Redesigning a nanobody against a Bifidobacterium endonuclease domain-containing protein

The target is an endonuclease domain-containing protein from Bifidobacterium, possibly just one domain of it: MSDHHVREYDLANTGRARALRRDMTPWERKLWYRFLTGRTPRWRRQKPIGRYIVDFYCAKARLVVELDGGGHYTGGQRVRDEERTRVLEERGMMVVRFANNQVDRMFDAVCARIEQVVRERLAGI

The starting binder is a nanobody, numbered sequentially along its chain like the target: QVKLEESGGGLVQAGRSLRLSCAASEHLDSIILMGWFRQAPGKERESVAVIFTKDGFKSYADSVKGRFTISRDNAKKTLYLQMNSLKPEDTAVYYCAATTERNPNYLSWGQGTQVTVSS

In silico complex, binder last:
Amino acid sequence: MSDHHVREYDLANTGRARALRRDMTPWERKLWYRFLTGRTPRWRRQKPIGRYIVDFYCAKARLVVELDGGGHYTGGQRVRDEERTRVLEERGMMVVRFANNQVDRMFDAVCARIEQVVRERLAGI
Amino acid sequence: QVKLEESGGGLVQAGRSLRLSCAASEHLDSIILMGWFRQAPGKERESVAVIFTKDGFKSYADSVKGRFTISRDNAKKTLYLQMNSLKPEDTAVYYCAATTERNPNYLSWGQGTQVTVSS
Repeated sequence: MSDHHVREYDLANTGRARALRRDMTPWERKLWYRFLTGRTPRWRRQKPIGRYIVDFYCAKARLVVELDGGGHYTGGQRVRDEERTRVLEERGMMVVRFANNQVDRMFDAVCARIEQVVRERLAGI
Repeated sequence: QVKLEESGGGLVQAGRSLRLSCAASEHLDSIILMGWFRQAPGKERESVAVIFTKDGFKSYADSVKGRFTISRDNAKKTLYLQMNSLKPEDTAVYYCAATTERNPNYLSWGQGTQVTVSS
């Protein structure tokens, strides 16, 4: 089910990764419970992928969705986010990010965008 | 911060059309997302139509699908909302909103324009 820094560890580290996961923010809870949980294709939350734990992941579409909590106008933060995206993309993932205020104020648009990206990725598979 | 200025509101009879405009202070390529929101008296402000500017993907509230069309003119730095087949329940203050790449967690708002639809 999950694999960040998971060697064999894939078996034990799935349980350990859950123990190390942080609590979801209110916007992450909204997106998860109102939209992502129970959908087909299946979504996972706080999934280890390589050295990262991503907010939400759809394995069939190889799609990562992340919610940004703010403070992304600094040069250092932007560089770290770009490096994270590049590493995930080298592993075959697509990364889509939303700001918390988009989840708060534009929820239906966020959901429609996620559905559109999933459809496009599945069609290209 | 991007500055936004709405225009085109007014009083119209049900069944007629109105076009709202939103002039932006920045080139639209620097904007991630733009949209129209509305707020009727006693209600929360709600999203009406949103465009993701990079690829032009559009999303509409169910209550306006097939009647409203969001569009943009990059040369004029302007977002539009074409509102056809207007109904009294479309009566609200309409706001333009935008998020830029520089401040993705900040949503800039216009001052709003009143749309009143009479039967």

Every structure and binding outcome here is a computed prediction, and none has been measured.

1. Problem: Would Asp55→Ser change how strongly the binder is predicted to hold the target? Solution: Yes, it binds far more weakly in the model. Asp55, in the binder's CDR2 loop, forms a salt bridge with Arg113 on a target helix, and the serine variant finds no reliable binding position. Serine is short and uncharged, so the likely cause is the loss of a negative partner for that arginine. The starting design remains the running best.

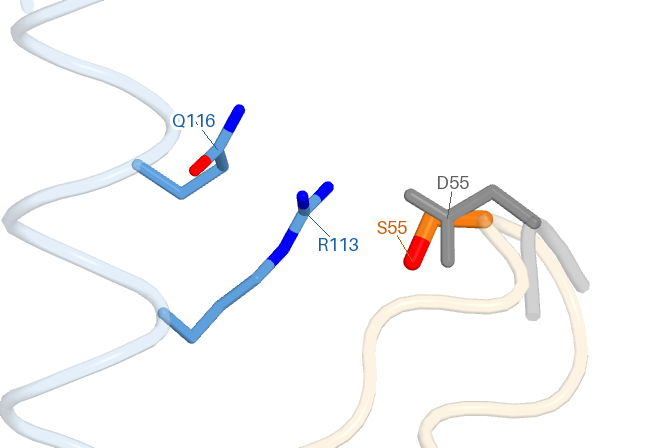
Asp55→Ser near the target's Arg113 and Gln116, with the old side chain in gray, the new one in orange and target residues in blue. Dashes in these pictures mark polar contacts in a single prediction; only those that persist from model to model count as bonds in the text.

2. Problem: Does Phe52→Val reduce predicted binding to the target? Solution: Yes, it reduces it sharply. Phe52, also in CDR2, rests against the target's Phe98, Ala109 and Arg113, spanning a strand and a helix. With valine, the model cannot place the binder with confidence. Valine is hydrophobic too, but probably too small to cover the same surface, and Phe52 stays.

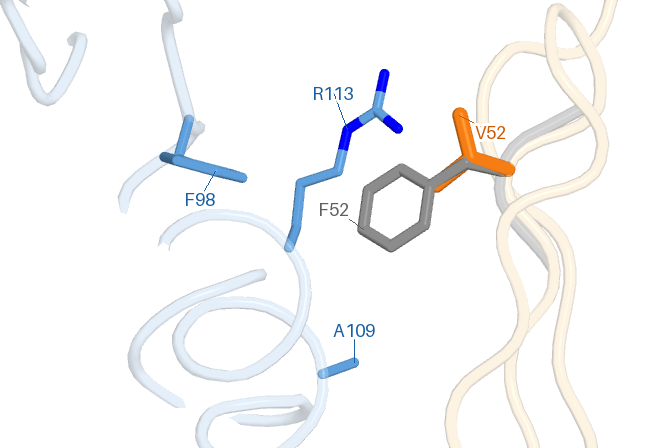
Phe52→Val, laid onto the earlier design's pose, with the target's Phe98, Ala109 and Arg113.

3. Problem: Is the Ser59→Gly/Pro104→Val variant expected to bind more tightly than the running best? Solution: No, much less tightly. The binder's Ser59 in CDR2 sits against the target's Ala109, while Pro104 in CDR3 only grazes the target's Tyr73, Ala99 and Asn101. The variant has no dependable pose. Gaining a glycine and losing a proline could each loosen the backbone, but the blame cannot be divided between them. Neither is kept.

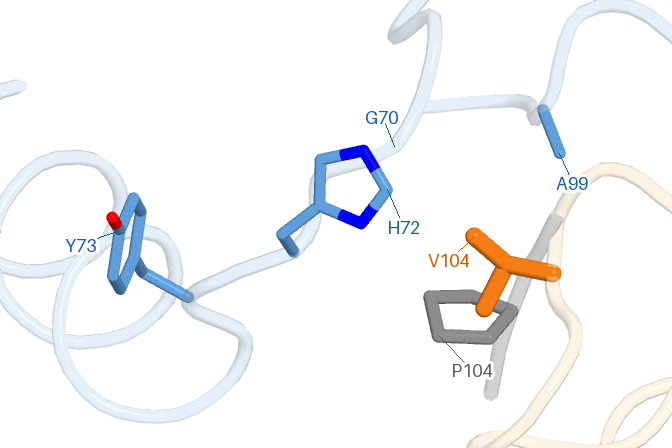
Pro104→Val with the target's Gly70, His72, Tyr73 and Ala99.

4. Problem: What happens to predicted binding when the binder carries Phe52→Met? Solution: It probably deteriorates a great deal. The ring's contacts with the target's Phe98, Ala109 and Arg113 give way to an uncertain placement of the whole binder. Methionine comes much closer to phenylalanine in size than valine does, which suggests that a flat, rigid ring matters as well as greasy bulk. The running best is unchanged.

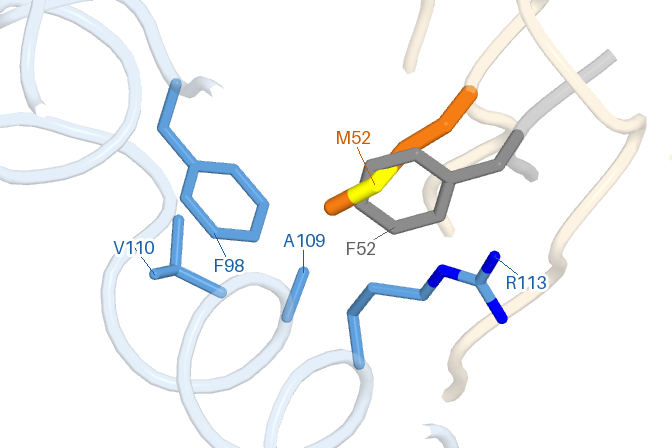
Phe52→Met with the target's Phe98, Ala109, Val110 and Arg113.

5. Problem: Is this binder improved by Phe57→Glu? Solution: It appears not; predicted binding worsens greatly. Phe57 in CDR2 lies along the target helix at Ala112, Arg113 and Gln116, and the glutamate variant settles into no convincing pose. An acid might seem a good match for Arg113, but Asp55 already pairs with it, and glutamate probably cannot replace the ring's broad nonpolar face. The replacement is dropped.

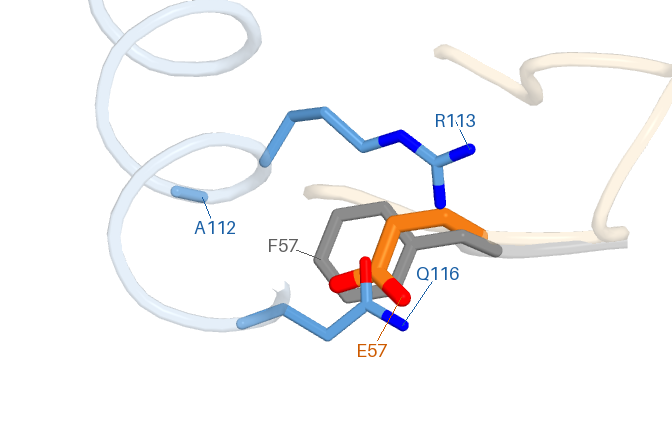
Phe57→Glu, laid onto the earlier design's pose, with the target's Ala112, Arg113 and Gln116.

6. Problem: Would Leu33→Ala/Thr99→Ser leave the binder binding any differently from the running best? Solution: Yes, it is predicted to bind more strongly. In CDR1, Leu33 touches the target's Gln102 and Met106, and alanine keeps only Met106. In CDR3, the faint contact of Thr99 with the target's Asn101 becomes an equally faint one between Ser99 and the target's Gln102. Elsewhere, the binder's Phe52 reaches the target's Val110, its Pro104 backbone hydrogen-bonds to the target's Asn101, and its Asn105 bonds to the backbone of the target's Gly69. Smaller side chains may let the surfaces settle together, though neither replacement can be credited alone. Both enter the running best.

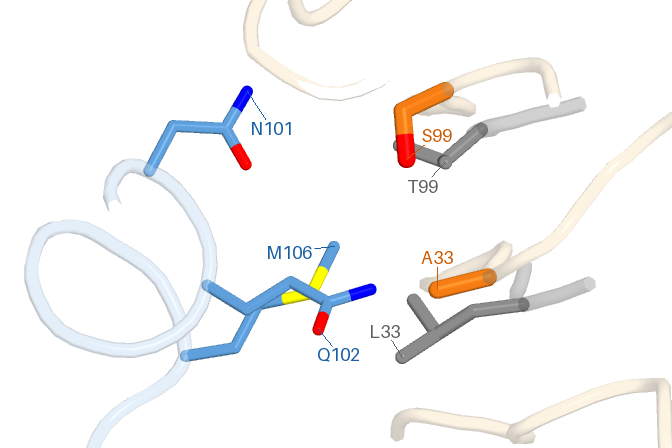
Leu33→Ala/Thr99→Ser with the target's Asn101, Gln102 and Met106.

7. Problem: Does Phe52→Asp/Tyr106→Ser reduce binding in the model? Solution: Yes, severely. The binder's Phe52 now covers the target's Phe98, Ala109, Val110 and Arg113, whereas Tyr106 in CDR3 merely brushes the target's Asn101. The variant yields no trustworthy pose. A small acid on a mostly hydrophobic patch is the likelier culprit, given the earlier results at position 52, but the serine's effect is not isolated. Both are discarded.

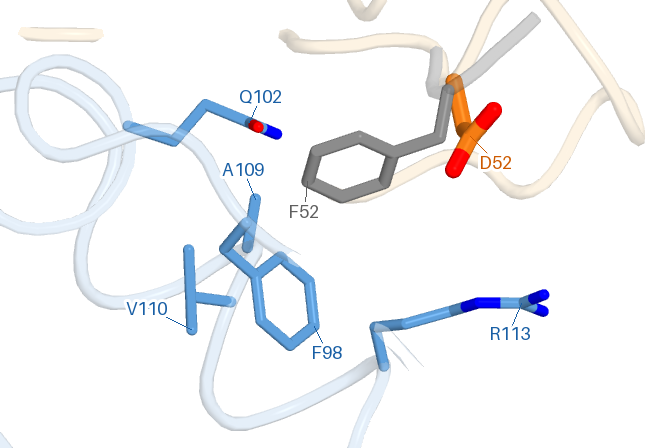
Phe52→Asp with the target's Phe98, Gln102, Ala109, Val110 and Arg113.

8. Problem: Does the Ser99→Glu variant bind more tightly than the running best? Solution: No, the prediction is far weaker binding. The binder's Ser99 makes only light contact with the target's Gln102, yet glutamate here leaves the model unsure where the binder sits. A position that accepts threonine and serine may simply lack room for a longer, charged side chain. Ser99 stays.

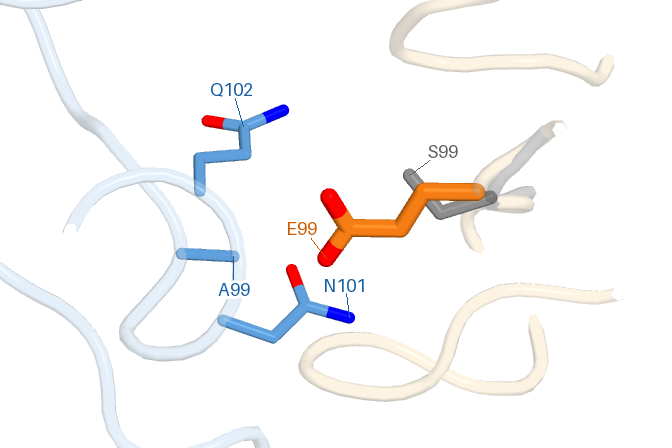
Ser99→Glu, laid onto the earlier design's pose, with the target's Ala99, Asn101 and Gln102.

9. Problem: What happens to modelled binding with Phe52→Glu? Solution: It probably deteriorates. The binder adopts a different pose, in which position 52 leaves the target's Phe98, Ala109, Val110 and Arg113. Glu52 instead forms a salt bridge with the target's Arg29, and both hydrogen-bonds to and leans on the target's Tyr33. Attractive as these contacts look, they belong to a less favorable arrangement, and the original one again seems to need the ring. Phe52 is retained.

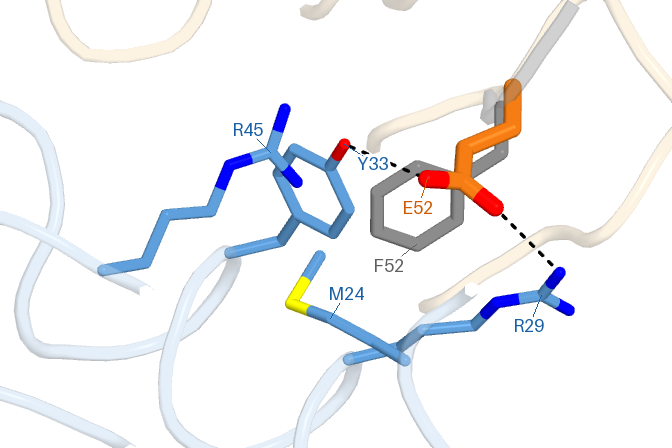
Phe52→Glu, with the old binder laid onto the new pose, beside the target's Met24, Arg29, Tyr33 and Arg45.

10. Problem: Is this binder improved by Asn103→Asp? Solution: It appears so, going by the prediction. Asn103 in CDR3 has no consistent contact with the target, whereas Asp103 hydrogen-bonds through its backbone to the target's Asn101. The binder's Ser99 also gains a bond to that asparagine, and Pro104 pairs backbone to backbone with the target's Asn100 and Asn101. In exchange, the binder's Asn105 gives up bonds to the target's Gly69, Asn100 and Asn101. Since the new contact at position 103 is made by the main chain, the acid may act indirectly, by favoring a better loop shape. Asp103 joins the running best.

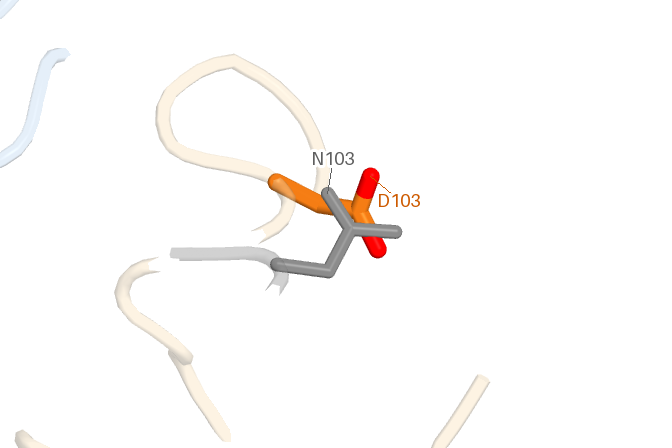
Asn103→Asp, with no target residue close enough to be drawn.

11. Problem: Would Glu101→Ile make any difference to predicted binding? Solution: Yes, the binder holds more weakly. Glu101 in CDR3 forms a salt bridge with the target's Arg78, while isoleucine only skims the target's Tyr73. The binder's Ser99 and Asp103 lose their hydrogen bonds to the target's Asn101, and Phe52 slips off the target's Phe98. New bonds from the binder's Asn105 to the target backbone at Asp68 and Asn100 do not appear to compensate. The cost may lie in this wider disturbance more than in the missing charge. Glu101 stays.

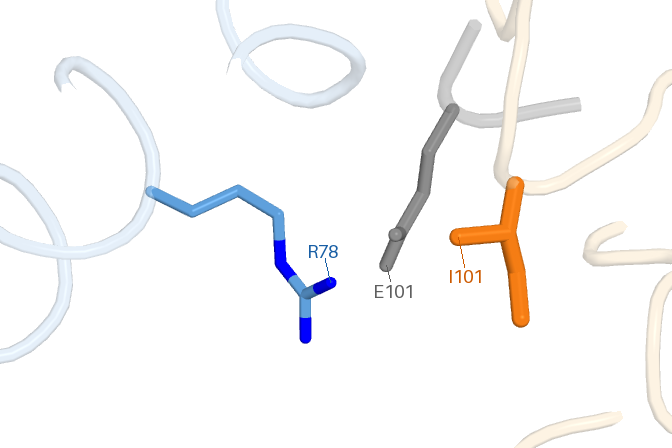
Glu101→Ile with the target's Arg78.

12. Problem: Does Tyr106→Thr reduce predicted binding? Solution: No, it increases it. In the running best, the backbone of the binder's Tyr106 hydrogen-bonds to the target's Asn101, and threonine keeps that same bond. The ring is evidently dispensable, but the contacts do not explain the gain. Thr106 is carried forward.

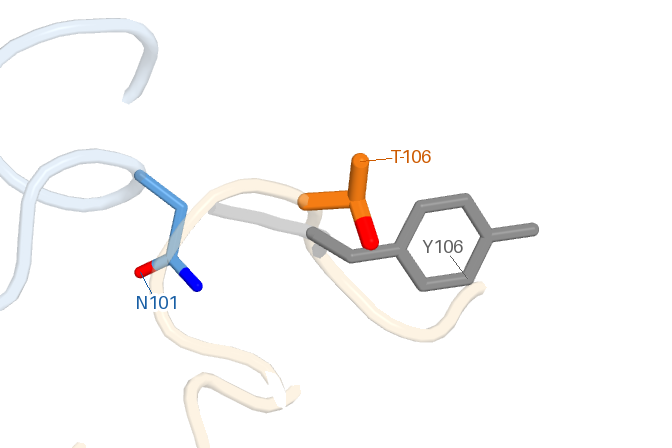
Tyr106→Thr with the target's Asn101.

13. Problem: Is the Ser59→Pro variant computed to bind more tightly than the running best? Solution: No, far less tightly. Proline touches the target's Ala109 just as serine does, and the losses come farther away. The binder's framework Phe37 parts from the target's Arg105, and Ser99 loses its hydrogen bonds to the target's Asn101 and Gln102, although the binder's Asn105 gains bonds to the target backbone at Asn100 and Asn101. Proline restricts the main chain and lacks an amide hydrogen, so it may distort the end of CDR2 and shift the binder. Ser59 is kept.

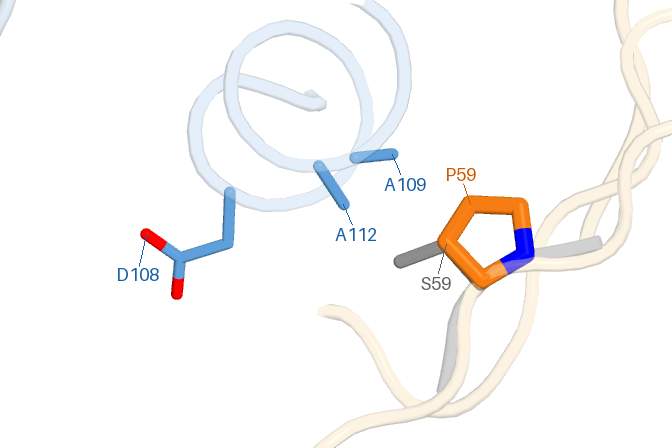
Ser59→Pro with the target's Asp108, Ala109 and Ala112.

14. Problem: What happens to predicted binding when the binder carries Glu101→Leu? Solution: It probably stays level. Like isoleucine, leucine trades the salt bridge with the target's Arg78 for a glancing contact with the target's Tyr73, but this time the surrounding contacts survive. The salt bridge therefore seems optional. Isoleucine's branch next to the backbone may suit the loop less well, though the two variants also differ at binder position 106. With nothing gained, Glu101 remains.

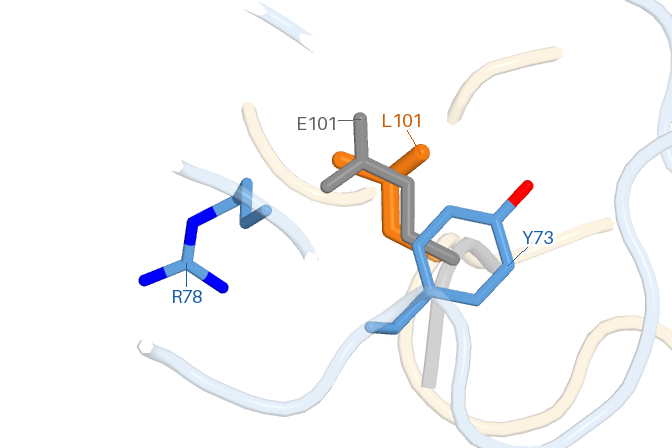
Glu101→Leu with the target's Tyr73 and Arg78.

15. Problem: Is this binder improved by Asn105→Tyr? Solution: It appears not; predicted binding is about the same. Asn105 in CDR3 hydrogen-bonds to the target's Asn100, while tyrosine instead nestles against the target's Trp27 and Gly69. The neighboring Pro104 loses touch with the target's Ala99. The new packing plausibly just offsets what is given up, and the running best stands.

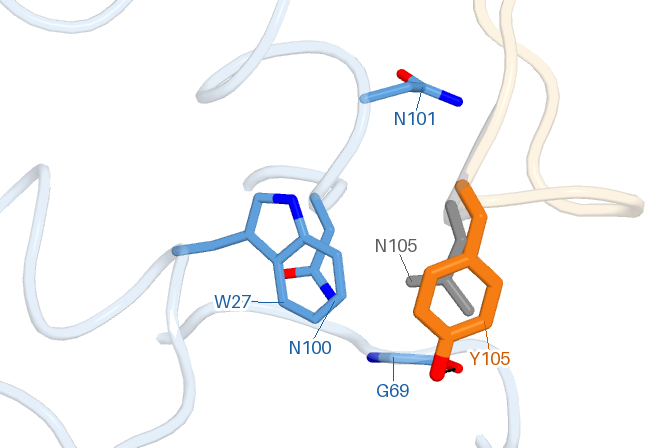
Asn105→Tyr with the target's Trp27, Gly69, Asn100 and Asn101.

The best design overall carries Leu33→Ala/Thr99→Ser/Asn103→Asp/Tyr106→Thr. It has a confidently modelled interface and is predicted to bind far better than the start: QVKLEESGGGLVQAGRSLRLSCAASEHLDSIIAMGWFRQAPGKERESVAVIFTKDGFKSYADSVKGRFTISRDNAKKTLYLQMNSLKPEDTAVYYCAASTERDPNTLSWGQGTQVTVSS

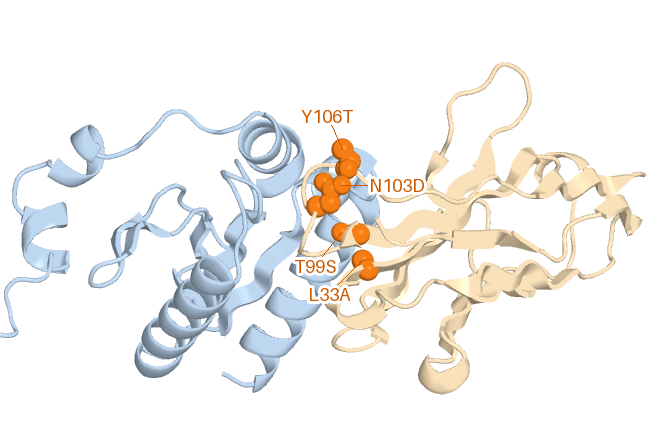
The whole final complex, with the target in pale blue, the binder in pale orange and the side chains that differ from the start as orange spheres.

What does this target want from a binder? The predictions favor a CDR2 that grips the helix around the target's Arg113. That means phenylalanine at binder position 52 over the target's Phe98, Ala109 and Val110, another at 57 along the helix, an acid at 55 to meet the arginine, and serine at 59. The binder's Ala33, Phe37, Val50, Leu107 and Trp109 supply further packing around the target's Arg105 and Met106, although of these only position 33 was varied.

In CDR3, the predictions favor a loop that hydrogen-bonds to the target's Asn100 and Asn101, largely through its backbone. The preferred binder residues are Ser99 (introduced together with Ala33), Asp103 and Thr106, with Pro104 left in place. There is more freedom at binder position 101, which takes glutamate or leucine, and at 105, which takes asparagine or tyrosine. The changes to avoid, by these predictions, are removing either CDR2 ring or the charge at 55, and placing proline at 59, glutamate at 99 or isoleucine at 101.